The target is uS17, a protein of the bacterial small ribosomal subunit. The site lies mostly on β-strands, where nonpolar side chains sit among charged and polar ones.

Target sequence: MAEAEKLVRTLTGKVVSDKMDKSVVVLIERRVKHPVYGKYVSKSTKIKAHDENNECNQGDTVTIAESRPLSKTKSWTLVKIEERATRI

Starting antibody Fv: VH: QVQLVQSGAEVKKPGASVKVSCKASGYTFTDYLINWVRQAPGQGLEWMGWILPEYGVPNYAQKVQGRVTMTADTSTSTAYMDLRSLRSDDTAVYYCARRAVSDSYDYIDAMDVWGQGTTVTVSS VL: DIVMTQTPLSLSVTPGQPASISCKSSQSLVDSYGGNRLYWYLQKPGQPPQLLIYEVSNRFSGVPDRFSGSGSGTDFTLKISRVEAEDVGIYYCMQKILFKATFGQGTKVEIK

All structures are predictions, and all outcomes come from computed assessments of their interfaces, not from measurement. Binder residues carry H: (heavy chain) or L: (light chain), and target residues have no prefix. Numbering is sequential along each chain. Each step modifies the parent, the best design so far.

In step 1, H:T30S + H:N59Y ranks level with the parent and is not kept. The tyrosine preserves contact with K14 and adds a hydrogen bond to it, while H:W50 loses that lysine. H:T30 only grazes K46, and serine makes no stable contact.

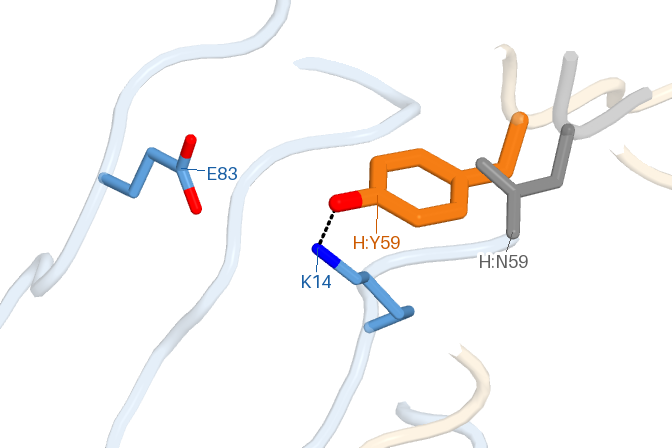
H:N59Y near K14 and E83, with the old side chain gray, the new one orange and target residues blue. These views use one predicted model apiece and draw its polar contacts as dashes; a bond that most other predictions lack is treated as absent in the text.

In step 2, H:Y55D + H:Y105S is disfavored by the calculation. H:Y55 lies against V16, S17, V25 and K46, whereas aspartate offers only a salt bridge to K46. Serine gives up the contacts of H:Y105 along V32 to P35. Lost aromatic packing at either position could explain the decline.

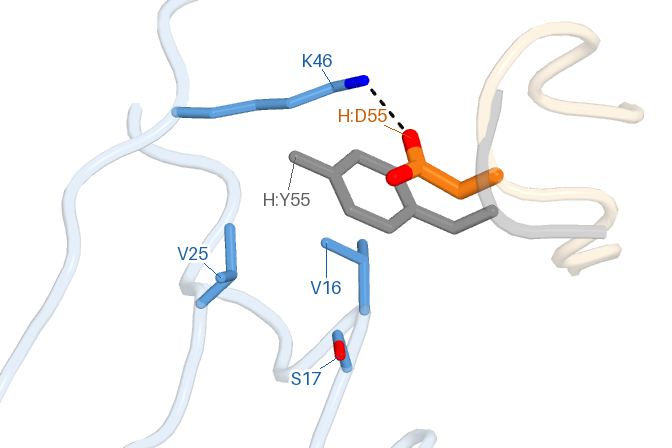
H:Y55D beside V16, S17, V25 and K46.

Step 3, H:V57G + H:Y107F, leaves the ranking about the same. Glycine nearly abandons V16 and Q58. H:F107 retains the backbone hydrogen bond to K43, which needs no tyrosine hydroxyl.

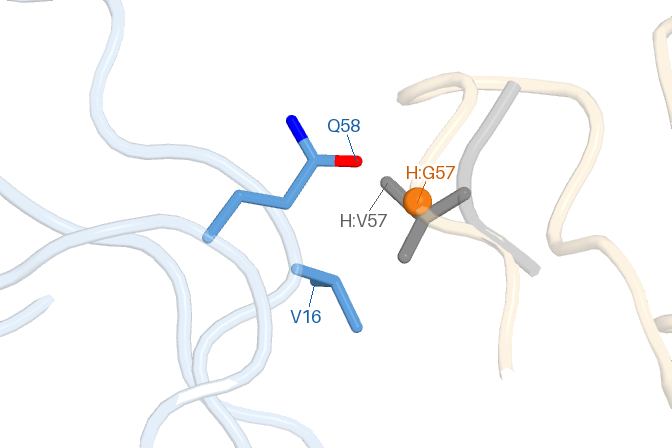
H:V57G beside V16 and Q58.

Step 4, H:D103I + L:D31N, ties with the parent. Isoleucine forfeits a salt bridge to R30 and a hydrogen bond to T45, suggesting that both are dispensable. The light-chain substitution removes only a glancing contact with R31.

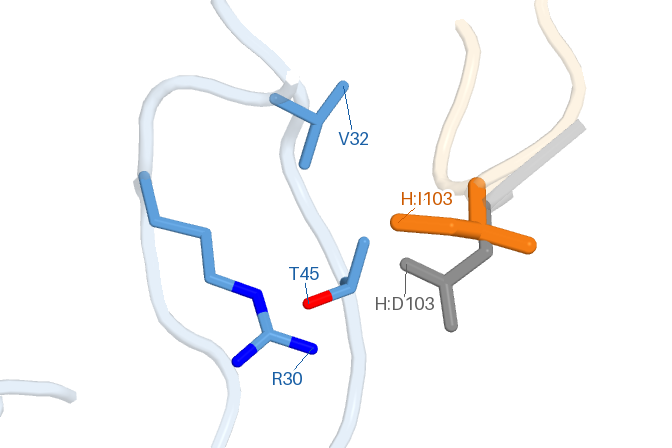
H:D103I near R30, V32 and T45.

In step 5, H:L52I + H:Y55I comes out far behind in the prediction. H:I52 keeps V16 and adds K46, but H:I55 holds only V16 and V25, losing S17 and K46. A branched side chain may substitute poorly for the broad ring, although the contacts do not fully explain so large a drop.

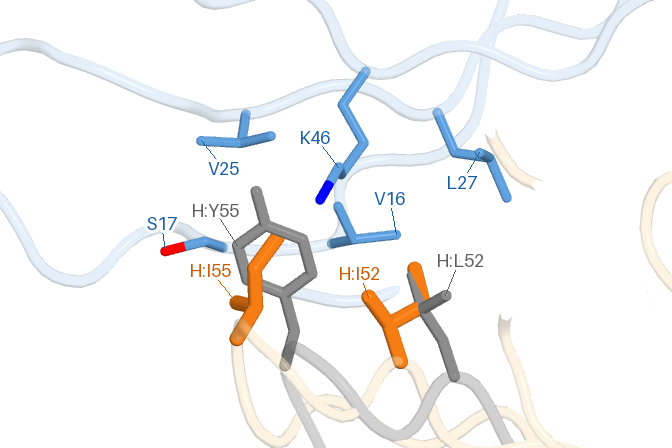
H:L52I + H:Y55I among V16, S17, V25, L27 and K46.

Step 6, H:L52I + L:E55D, scores about even with the parent. H:I52 contacts V16 and L27, and the shorter L:D55 preserves hydrogen bonding to S42 while reaching V41. Tolerance of H:L52I here points to H:Y55I as the likelier cause of the preceding drop.

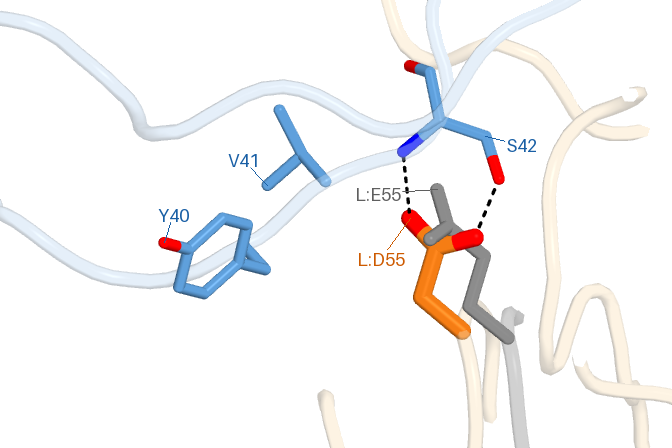
L:E55D near Y40, V41 and S42.

In step 7, H:R99K + L:F99G makes no clear difference to the ranking. Lysine maintains the hydrogen bond to S44. Glycine removes ring contacts with G13, K14 and L27 through E29, and the structure does not make clear why this loss is tolerated.

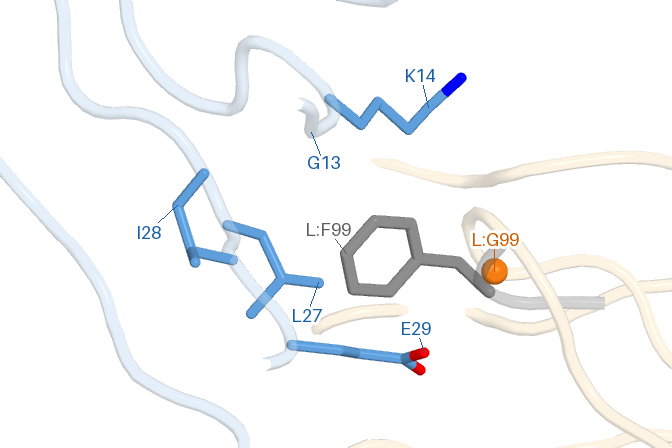
L:F99G beside G13, K14, L27, I28 and E29.

Step 8, H:V57I + H:I108S, ranks worse. H:I57 meets V16 and Q58 as valine does. H:I108 has no persistent target contact, and serine merely brushes K43, but neighboring H:D109 loses its hydrogen bond to the S44 backbone. An indirect effect on the shape of CDR-H3 is possible.

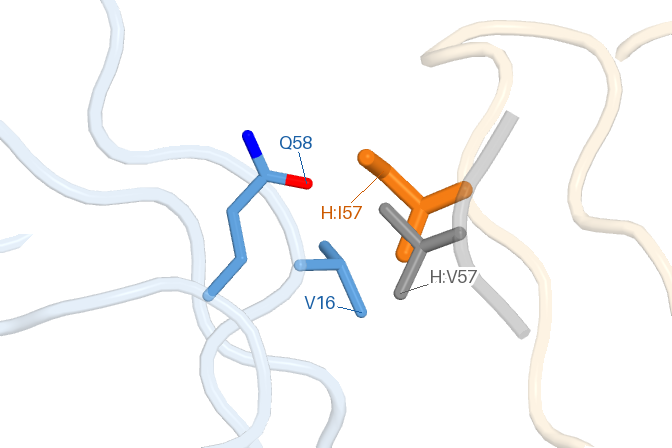
H:V57I beside V16 and Q58.

In step 9, H:Y55S + H:V101I scores below the parent. Serine replaces the tyrosine's broad packing with a hydrogen bond to the V16 backbone. H:I101 retains L27 and K46 and trades T45 for S44. The missing ring is again the more plausible cause.

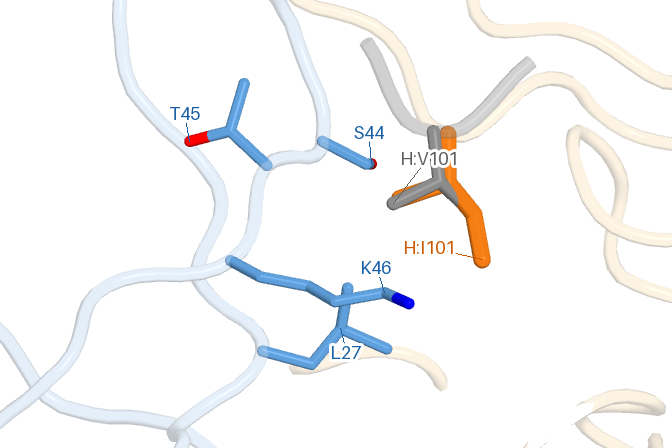
H:V101I near L27, S44, T45 and K46.

Step 10, H:V57I + H:Y107I, comes out even. H:I57 still rests on V16 and Q58, while H:I107 loses the backbone hydrogen bond to K43. With H:V57I tolerated here, suspicion for step 8 falls on H:I108S.

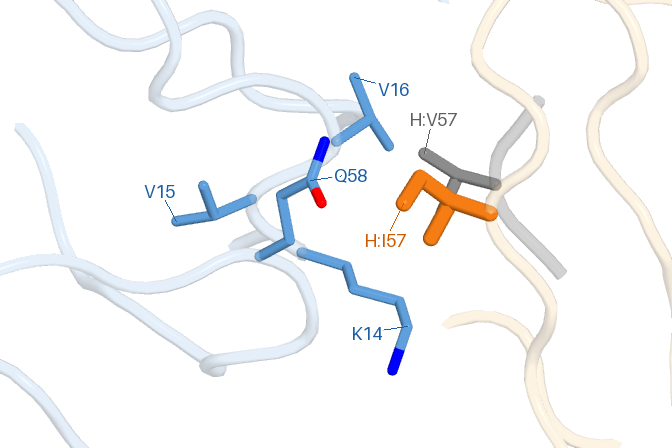
H:V57I near K14, V15, V16 and Q58.

In step 11, L:G34E + L:E55N ranks alongside the parent, which remains the starting design. L:E34 only skims R30, R31 and S42, forming no salt bridge. L:N55 exchanges hydrogen bonds to S42 for contact with V41, apparently at little cost.

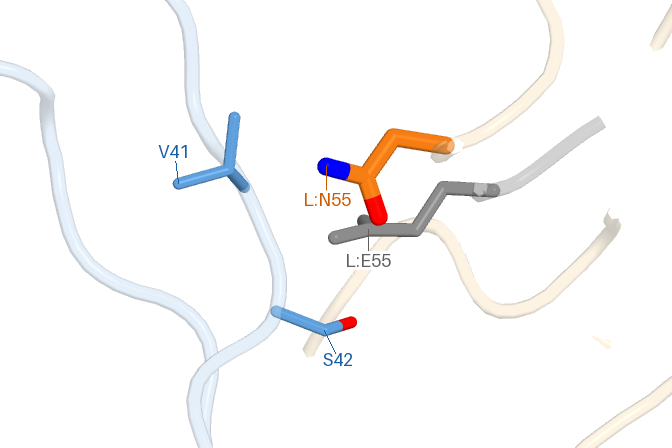
L:E55N beside V41 and S42.

In step 12, H:L52F + H:Y105W is favored by the calculation and becomes the parent. Phenylalanine extends the leucine's contact with V16 to L27 and K46. Tryptophan loses the hydrogen bond to the K33 backbone but covers V32 through P35, V41 and K43. Both larger rings plausibly bury more nonpolar surface, including the lysines' hydrocarbon chains, though their contributions are not separated.

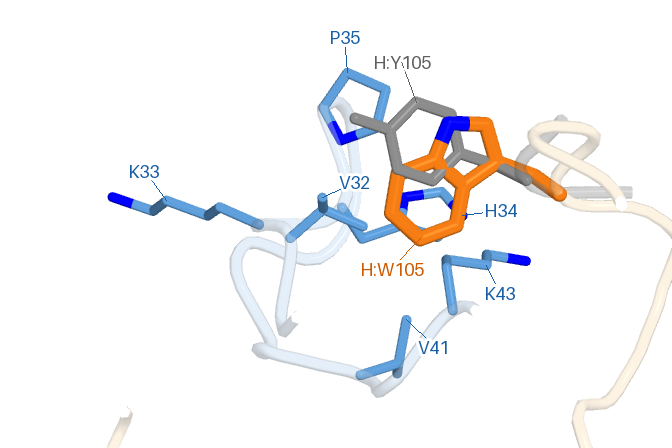
H:Y105W among V32, K33, H34, P35, V41 and K43.

Step 13, H:V101I + L:R37N, scores above the parent, and both substitutions carry forward. Isoleucine adds S44 to the valine's contacts with L27 and T45. Asparagine replaces the salt bridge to E29 with a hydrogen bond and releases S42, which H:D109 now engages. Fuller packing, a less bulky partner for E29, or both may account for the gain.

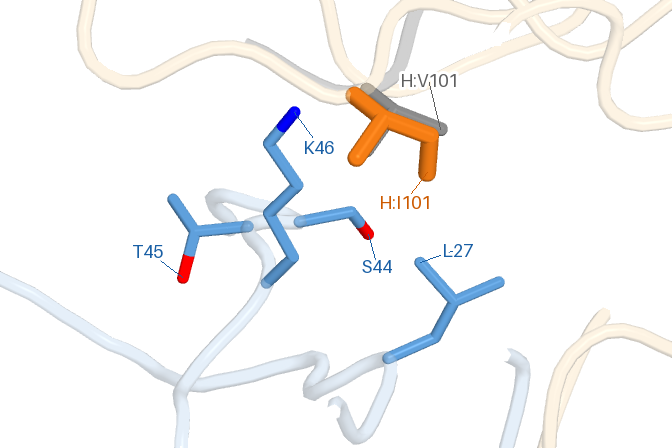
H:V101I beside L27, S44, T45 and K46.

In step 14, H:S104V + L:Y33L comes out behind. Valine preserves the backbone hydrogen bond to K43, while leucine keeps R31 but loses R30. A flat ring may suit this arginine-rich surface better, although a cost from valine cannot be excluded.

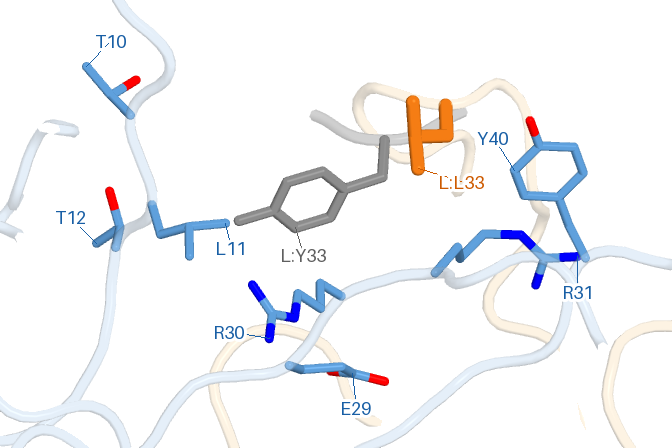
L:Y33L near L11, E29, R30, R31 and Y40.

Step 15, H:N59W + H:I101Q, is disfavored. Tryptophan settles against K14, which asparagine hardly reaches in this parent. Glutamine retains L27 and S44 but loses T45. A polar amide may be ill suited beside L27, or the tryptophan may be too bulky.

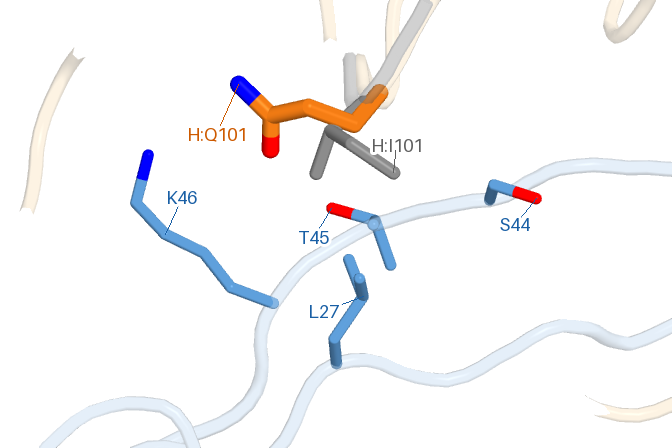
H:I101Q near L27, S44, T45 and K46.

In step 16, H:V57S + L:D31Y ranks better and is adopted as the parent. Serine stays against V16 and Q58 and adds a hydrogen bond to the V16 backbone, which a valine side chain cannot make. Tyrosine replaces the aspartate's salt bridge to R31 with packing and forms a hydrogen bond to S42. Either substitution could supply the gain.

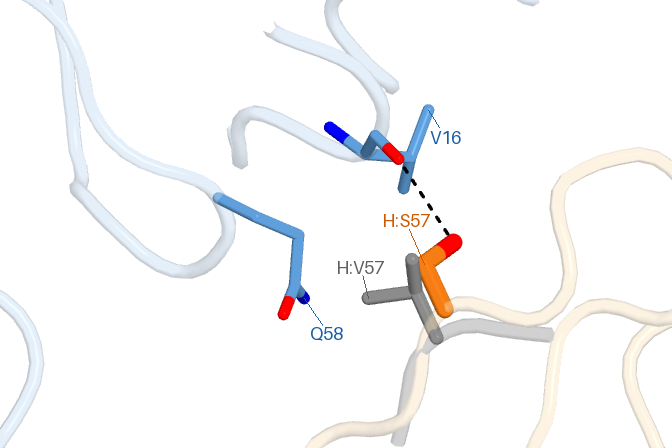
H:V57S beside V16 and Q58.

Step 17, H:S104Q + H:W105F, scores level with the parent and is not kept. Glutamine preserves the backbone hydrogen bond to K43. Phenylalanine reaches the same residues as tryptophan, suggesting that the smaller ring suffices.

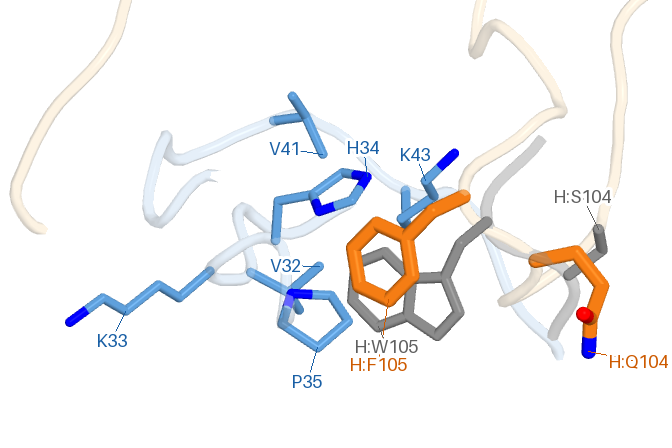
H:S104Q + H:W105F among V32, K33, H34, P35, V41 and K43.

The best design is that of step 16, which carries H:L52F + H:V57S + H:V101I + H:Y105W + L:D31Y + L:R37N. It ranks far better than the start, and its interface is predicted with confidence.

Final sequence: VH: QVQLVQSGAEVKKPGASVKVSCKASGYTFTDYLINWVRQAPGQGLEWMGWIFPEYGSPNYAQKVQGRVTMTADTSTSTAYMDLRSLRSDDTAVYYCARRAISDSWDYIDAMDVWGQGTTVTVSS VL: DIVMTQTPLSLSVTPGQPASISCKSSQSLVYSYGGNNLYWYLQKPGQPPQLLIYEVSNRFSGVPDRFSGSGSGTDFTLKISRVEAEDVGIYYCMQKILFKATFGQGTKVEIK

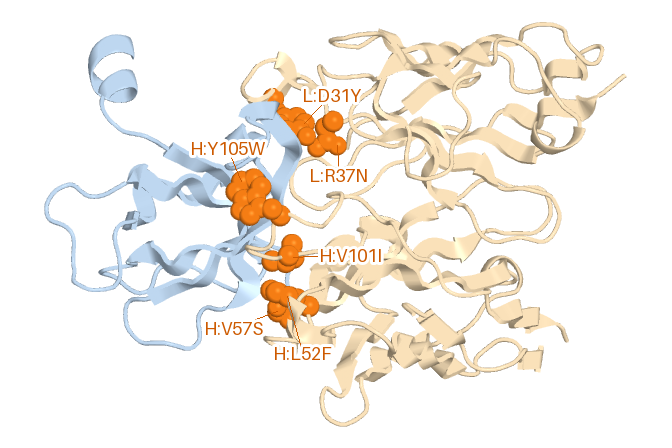
The final complex, with the target pale blue, the binder pale orange and side chains that differ from the start as orange spheres.

Against this target, the predictions favor aromatic coverage of two patches. Around V16, V25, L27 and K46, they favor H:Y55 with H:F52, and the nonpolar H:I101 beside L27. Across V32 to P35, V41 and K43, they favor tryptophan or phenylalanine at H:105. The preferred design also places a small hydrogen-bonding residue, H:S57, by the V16 backbone, a ring, L:Y31, against R31, and a short amide, L:N37, by E29. Because these substitutions arrive in pairs, their individual value remains an inference.

The modelled polar contacts include H:E54 with K46, H:R99 and L:K96 with E29, and CDR-H3 backbone hydrogen bonds to K43 and S44. Salt bridges alone are a poor guide, since two favored steps each give one up. The clearest change to avoid is replacing H:Y55 with an acidic, small or branched residue. With less certainty, the predictions also argue against serine at H:105 or H:108, glutamine at H:101 and leucine at L:33.